Mutational analysis of a nanobody against a CBS domain-containing protein

The target was a CBS domain-containing protein from Hyphomicrobiales.

Target sequence, possibly a single domain: MHQFLEQTVDRYMTRDVRTVSCDLTMDKLNDLFASDDFNAYPVVDDQREAIGLVTKFDFLKCFAITLSSVVPHYDELMRRAVSDVMIHEFIYVGPTTKLARVLQLMVEHRLRSIPVMGGGRNLVGIISREDVMRALRDSTRGD

Starting nanobody, numbered sequentially along the chain: EVQLVESGGGVVQPGGSLRLSCVASRITRKLYSMAWYRQTPGNQRDWLATILSSGDANYADSVKGRFTVSRDNAKNTVYLQMNSLRPEDTALYYCRDSVYGYWGQGTLVTVSS

In silico complex, binder last:
């Protein structure tokens, strides 16, 4: 447990982050969710700065029927840009953030993964619940 | 932050045409995806069209074939050409920066005889 408190995000994060362009359409995002089995994609601009986050949940929310809404036109929604529906203000951490802080954020906000940002909005990785669990296992083994 | 200013609204007869403009200022990088919406009193804003940074455009079924969105990146301006206007097109028209989520103030279009 003491080793876990000393660990930082950069040791356990995934560096090869799968991202989507802000100009990607919802139908192409649907294809990615079907093929890659990821729950979320950071949305980046042409300089790889993270500008948003889109999850399977956010995608599905676009099709939800509410008492106050007319049923959305499926084909119209599929033609819209990801940037039209993405989360703009998302939780992120830095590479030197302690894993204990990441765990607090995941529990408090019920997050499955958190983008890792370097200087400015430069996306450098993503850290998942599985990554944090791996760090816990490593710490309990005394490695 | 980006500022968006719509213009070109006015009163037009049914079957007429109008061209709306949306000029963006305070841009730190460039314009990415931009969209047009409209709103009638007591209703939510309805999506009309999105133009991608590539210039590719998508339209709501209600306006497809009558409205055309275009952009002039040198002027940081997005246009909405509205043809074959109908009384139900009467609304406050907004442009939106989809990437940063900013809205313009709106420009009023009235279609009446």
């Amino acid at each position: 447990m003491h080793q876990f408190l000393e660990q930082t995000v950069d040791r356990y994060m995934t560096r090869d982050v799968r991202t989507v362009s802000c100009d990607l359409t919802m139908d192409k995002l649907n294809d990615l969710f079907a093929s890659d089995d990821f729950n979320a994609y950071p949305v980046v601009d042409d300089q790889r700065e993270a500008i948003g986050l889109v999850t399977k949940f956010d995608f599905l929310k676009c099709f939800a029927i509410t008492l106050s809404s007319v049923v959305p036109h499926y084909d119209e929604l599929m033609r819209r840009a990801v940037s039209d529906v993405m989360i703009h203000e998302f939780i992120y951490v830095g590479p030197t953030t302690k894993l204990a802080r990441v765990l607090q954020l995941m529990v408090e906000h019920r997050l499955r993964s958190i983008p890792v940002m370097g200087g400015g909005r430069n996306l450098v990785g993503i850290i998942s619940r599985e990554d944090v669990m791996r760090a816990l296992r490593d710490s309990t083994r005394g490695d | 932050e980006v500022q968006l200013v719509e213009s070109g609204g006015g009163v037009v007869q049914p079957g007429g045409s109008l061209r709306l403009s949306c000029v963006a200022s305070r841009i730190t990088r460039k314009l990415y995806s931009m969209a047009w919406y409209r709103q009638t009193p007591g209703n939510q804003r309805d999506w009309l069209a999105t133009i991608l940074s590539s210039g590719d455009a998508n339209y709501a079924d209600s306006v497809k074939g009558r409205f055309t969105v275009s952009r002039d990146n040198a002027k940081n301006t997005v246009y909405l050409q509205m043809n074959s206007l109908r009384p139900e097109d009467t609304a406050l028209y907004y442009c939106r920066d989809s990437v940063y989520g900013y809205w313009g103030q709106g420009t009023l279009v009235t279609v009446s005889s």

All structures and binding outcomes described here were computed, and none was measured.

The mutation G101S, in CDR3, improved the modelled interface, and this design became the parent. Binder Gly101 had only grazed target His88, whereas serine packed against it, suggesting that a small side chain filled unused space. Elsewhere, binder Tyr32 and Tyr100 gained packing with target Asp46 and Ile51, respectively, while binder Leu52 loosened from target Asp23.

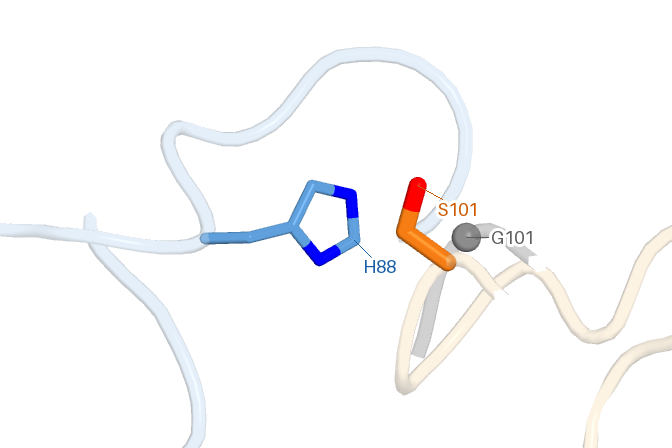
G101S beside target His88, with the old side chain in gray, the new one in orange and the target in blue. In every panel, a dashed line is a polar contact in that particular model; the description keeps to bonds found in a majority of the models.

With Y32L in CDR1, the design matched the parent in silico and was not kept. Leucine preserved the packing against target Cys22, Asp45 and Asp46 but lacked tyrosine's hydrogen bond to Asp46. Binder Leu52 regained its packing with target Asp23, while binder Val99 lost a backbone hydrogen bond to target His88, so gains and losses may have cancelled.

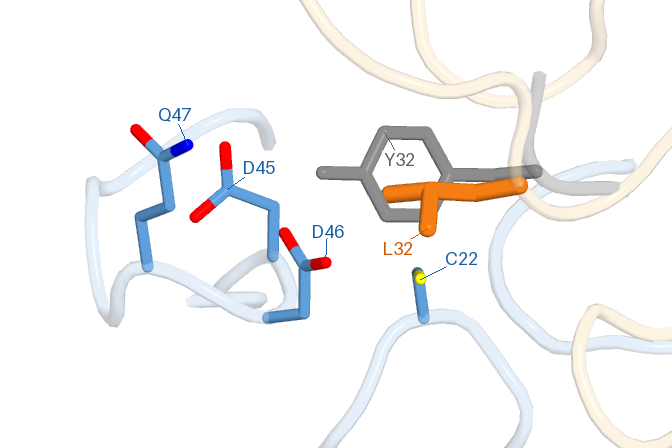
Y32L with target Cys22, Asp45, Asp46 and Gln47.

The CDR2 mutation L52Q made the modelled interface deteriorate sharply. Leucine had only lightly contacted target Asp23 and Ala81, and the glutamine design could not be placed reliably on the target. Such slight contacts did not explain so large a loss.

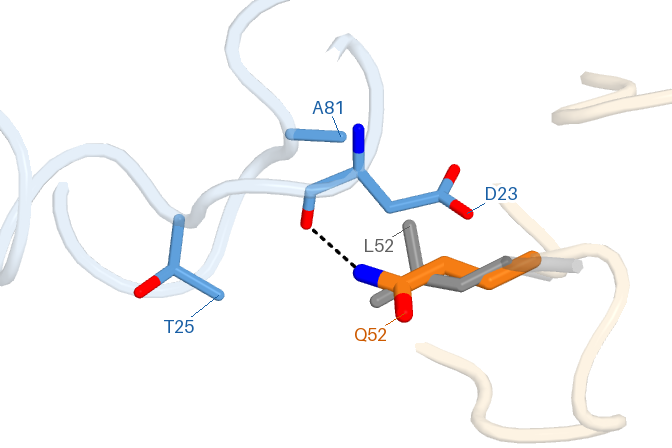
L52Q near target Asp23, Thr25 and Ala81.

The V99Y design underperformed the parent in silico. In CDR3, valine had rested against target Cys22 and Ile51, with its backbone hydrogen-bonded to His88. No dependable binding geometry emerged for tyrosine, whose ring may have been too bulky for this site.

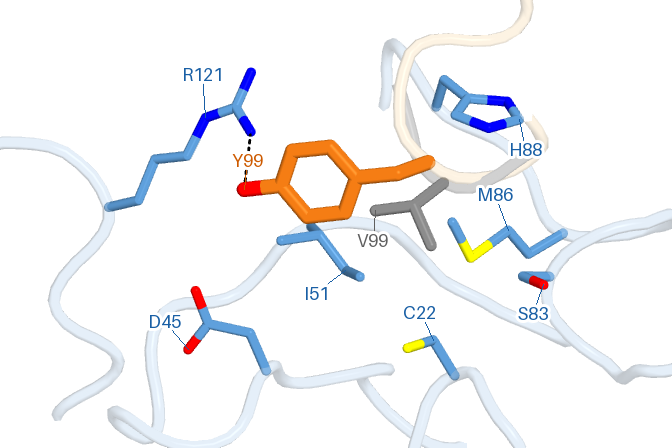
V99Y among target Cys22, Ile51, Met86 and His88.

After S54V in CDR2, the modelled interface deteriorated. Serine had sat at the fringe of target Asp23, and the mutant's position on the target was uncertain. A hydrophobic side chain may have suited this polar edge poorly.

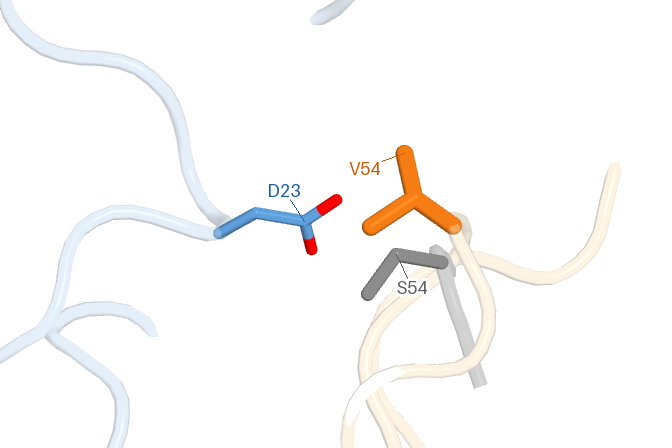
S54V beside target Asp23.

A design carrying S33K in CDR1 underperformed in silico by a wide margin. Serine had hydrogen-bonded to target Asp23, but lysine yielded no trustworthy complex. Although its charge would complement target Asp23 and Asp84, the long side chain probably lacked room.

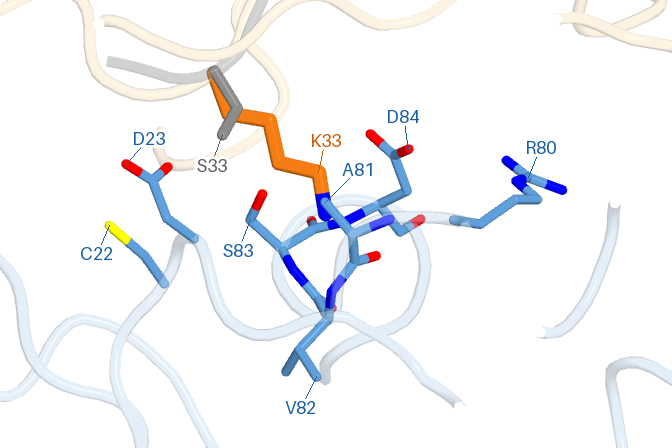
S33K laid onto the parent's pose, with target Cys22, Asp23, Ser83 and Asp84.

Together, the CDR2 mutations S53D and Y59V caused a large deterioration of the modelled interface. Binder Ser53 had hydrogen-bonded to target Asp23, and binder Tyr59 had skimmed target Glu76; the new contacts could not be established. Repulsion between the introduced aspartate and Asp23 was plausible, but neither mutation was tested alone.

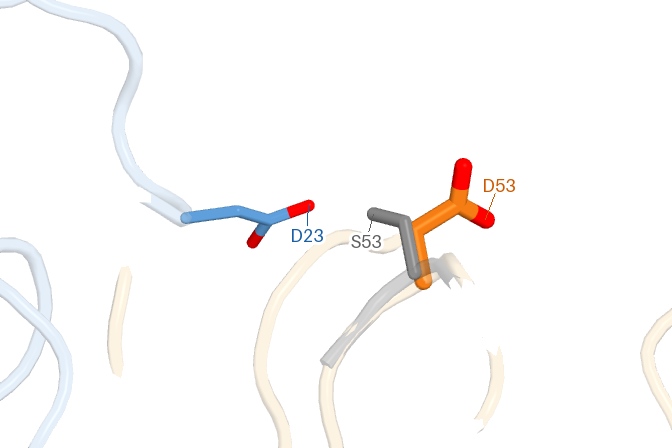
S53D beside target Asp23.

The V99A design outperformed the parent in silico and replaced it. Alanine still met target Cys22 but gave up the packing with Ile51 and the backbone hydrogen bond to His88. Meanwhile, hydrogen bonds formed from binder Tyr32 to the backbone of target Asp46, and from the backbone of binder Ser33 to target Asp23. Less bulk in CDR3 may have let CDR1 settle more favorably.

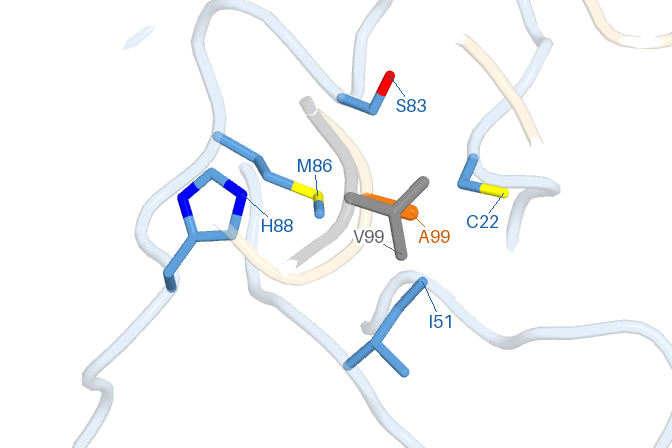
V99A among target Cys22, Ile51, Ser83, Met86 and His88.

L52M left performance in silico essentially unchanged, and the parent was retained. Like leucine, methionine lay against target Asp23, and it also packed with Ala81. Polar contacts appeared elsewhere, including a salt bridge from binder Asp61 to target Arg79, without net benefit. The position appeared to tolerate another sizeable nonpolar residue.

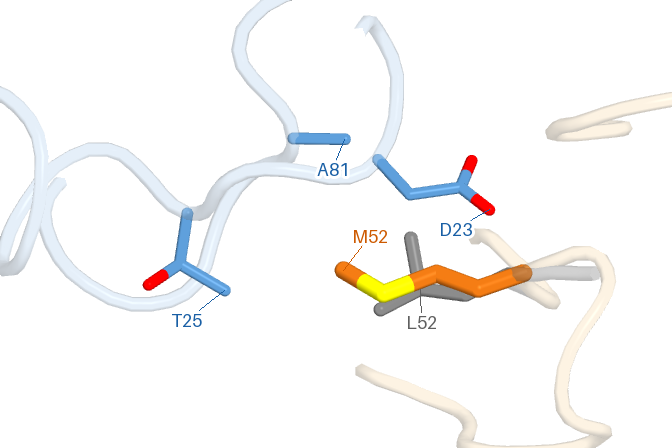
L52M near target Asp23, Thr25 and Ala81.

Introduced into the Ala99 parent, Y32L improved the modelled interface and was carried forward. Leucine stayed against target Cys22 and Asp45 and exchanged a hydrogen bond to the Asp46 backbone for packing with that residue. Target Arg79 gained a hydrogen bond with the backbone of binder Tyr59 and a salt bridge with binder Asp61. Binder Ser33 lost its backbone bond to target Asp23, and binder Ala99 eased away from target Cys22. Since Y32L had been neutral alongside Val99, its value evidently depended on position 99.

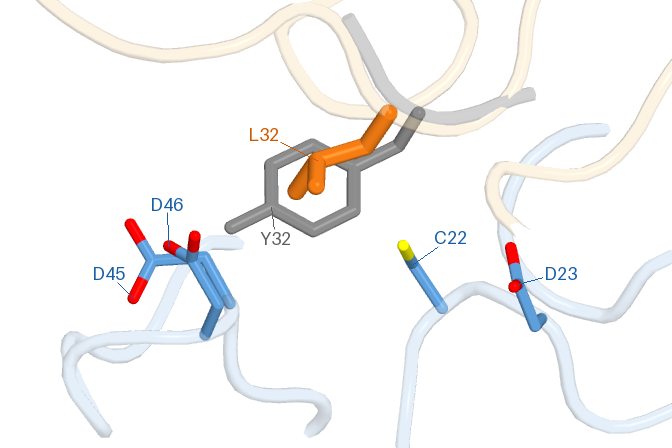
Y32L with target Cys22, Asp23, Asp45 and Asp46.

The L52A design underperformed in silico. Alanine still contacted target Asp23, but binder Ser98 lost its packing against target Asp84. Taken with the glutamine and methionine results, this suggested that position 52 needed both bulk and nonpolar character.

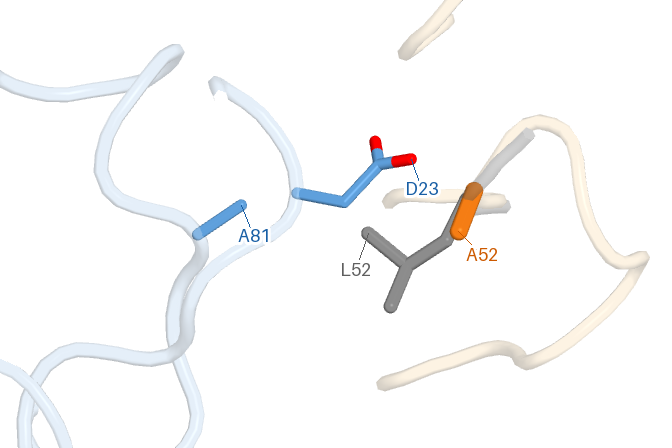
L52A near target Asp23 and Ala81.

With L32E, the modelled interface deteriorated. Glutamate kept the contact with target Cys22 and hydrogen-bonded to the Asp46 backbone, but lost leucine's packing against Asp45 and Asp46. Its carboxylate also lay near target Asp23 and Asp46, where repulsion probably outweighed the new bond.

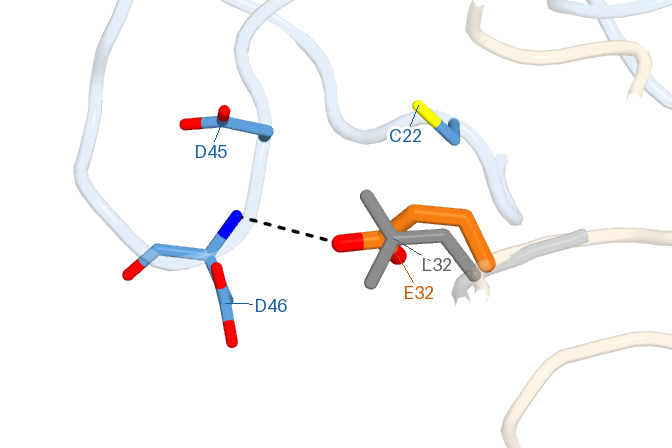
L32E with target Cys22, Asp45 and Asp46.

Combining A99V and Y100R in CDR3 gave a design that underperformed in silico. Valine restored packing with target Cys22 and Ile51. However, binder Tyr100 had hydrogen-bonded to target Asp45 and leaned on Ile51, whereas arginine merely brushed His88. Binder Arg96 also approached the like-charged target Arg80. Either mutation could have contributed to the decline.

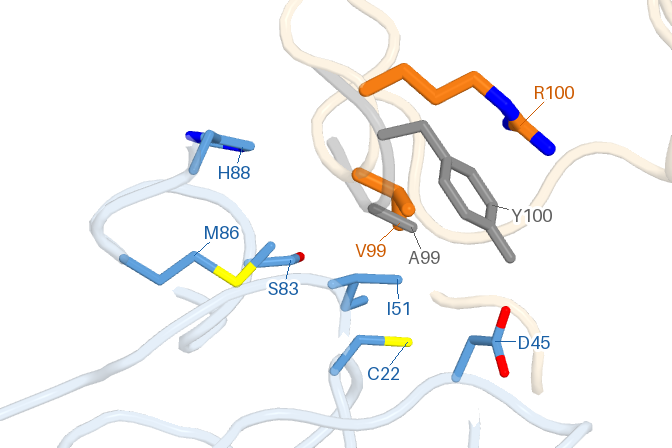
A99V and Y100R with target Cys22, Asp45, Ile51 and His88.

S98R, also in CDR3, led the modelled interface to deteriorate severely. Serine had fitted against target Ser83 and Asp84, hydrogen-bonding to Asp84 through its hydroxyl and to His88 through its backbone. The arginine design had no reliable placement, perhaps because this close-fitting site could not hold so long a side chain.

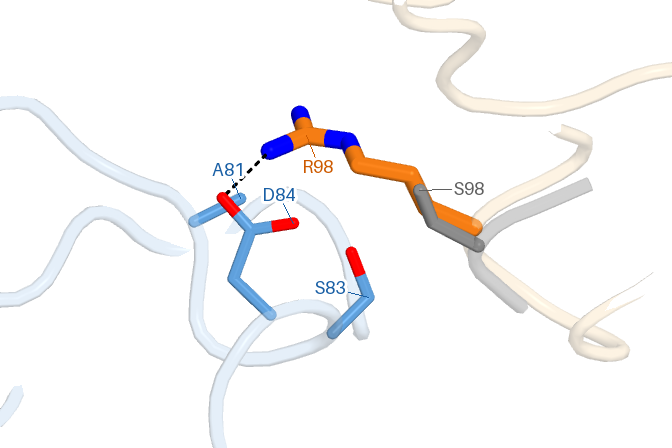
S98R near target Ala81, Ser83 and Asp84.

The design pairing S33V with S54N outperformed the parent in silico and succeeded it. Binder Ser33, by then hydrogen-bonded to target Ser83, gave way to a valine nestled against target Cys22 and Asp23. Binder Ser54 had been in marginal contact with Asp23, and asparagine made no consistent contact. The valine's packing offered a possible explanation, but the two effects were not separated.

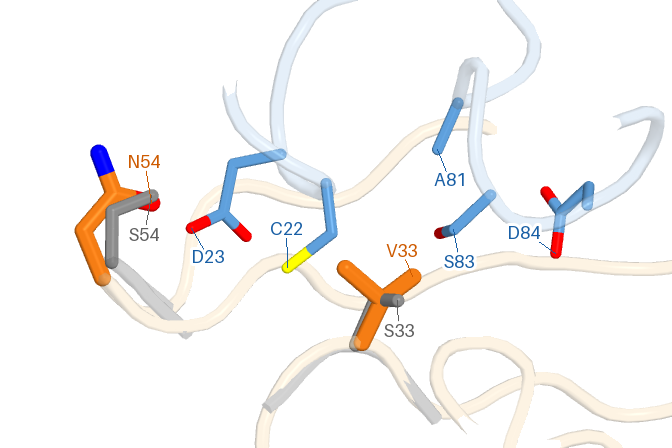
S33V and S54N with target Cys22, Asp23, Ala81, Ser83 and Asp84.

Following A99I, the modelled interface deteriorated greatly. Alanine had made only glancing contacts with target Ile51, Ser83, Met86 and His88. Isoleucine packed against target Cys22 and Ile51, but binder Tyr100 lost both its hydrogen bond to target Asp45 and its own packing with Ile51. The larger residue seemed to displace a more useful neighbor.

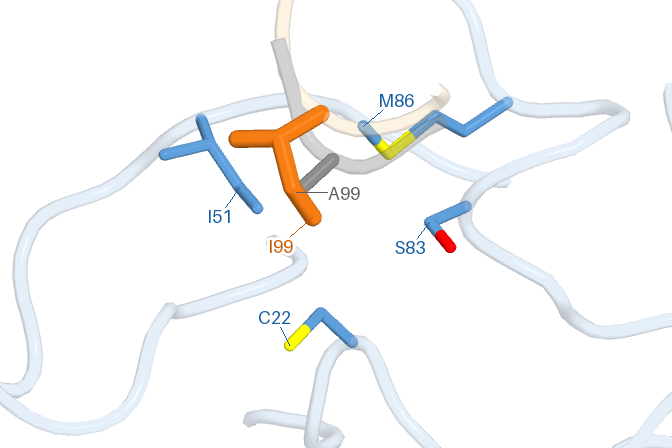
A99I among target Cys22, Ile51, Ser83 and Met86.

The A99E design markedly underperformed in silico. In place of alanine's light contacts around target Ile51 and Met86, no well-defined arrangement was obtained. Added bulk and negative charge were probably both unfavorable in a partly nonpolar site bordered by acidic residues.

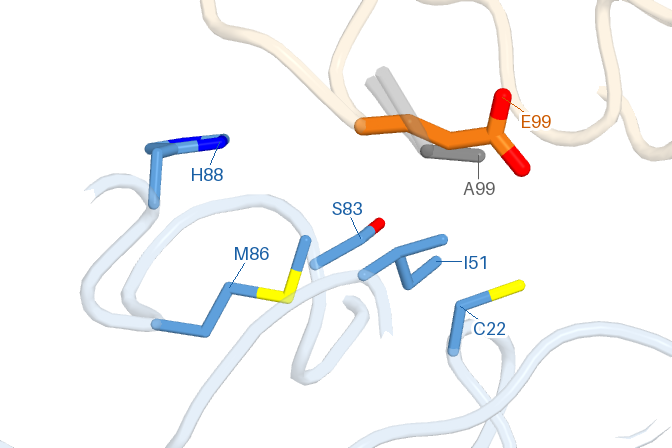
A99E among target Cys22, Ile51, Ser83, Met86 and His88.

The best design overall carried Y32L, S33V, S54N, V99A and G101S. It far outperformed the starting nanobody in silico, and its interface was predicted with confidence.

Final sequence: EVQLVESGGGVVQPGGSLRLSCVASRITRKLLVMAWYRQTPGNQRDWLATILSNGDANYADSVKGRFTVSRDNAKNTVYLQMNSLRPEDTALYYCRDSAYSYWGQGTLVTVSS

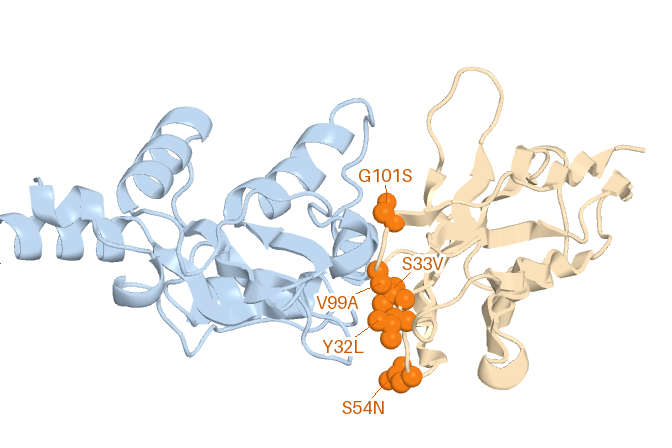
The final complex, with the target in pale blue, the binder in pale orange and the side chains that differ from the start as orange spheres.

Although this target surface was rich in acidic residues, the predictions favored close fit over added positive charge. Around target Cys22 and Asp23, they favored binder Leu32, Val33 (tested only with Asn54) and leucine or methionine at position 52, with Ser53 hydrogen-bonded to Asp23. In CDR3, they favored a small polar Ser98 against target Asp84, a minimal Ala99, an aromatic Tyr100 reaching target Asp45 and Ile51, and Ser101 against target His88, although Ser53 and Tyr100 were varied only in double mutants.

Unmutated binder residues also carried the predicted interface. Arg29 formed salt bridges with target Asp45 and Glu49, as did Lys30 with target Asp46. Tyr37 and Trp47 engaged target Arg80, Thr50 and Arg96 bonded to target Asp84, and Asn58, Tyr59 and Asp61 held target Arg79. In the binder, the predictions disfavored long basic side chains at positions 33 and 98, glutamate at 32 and 99, alanine or glutamine at 52, valine at 54, and every residue tried at 99 that was larger than alanine.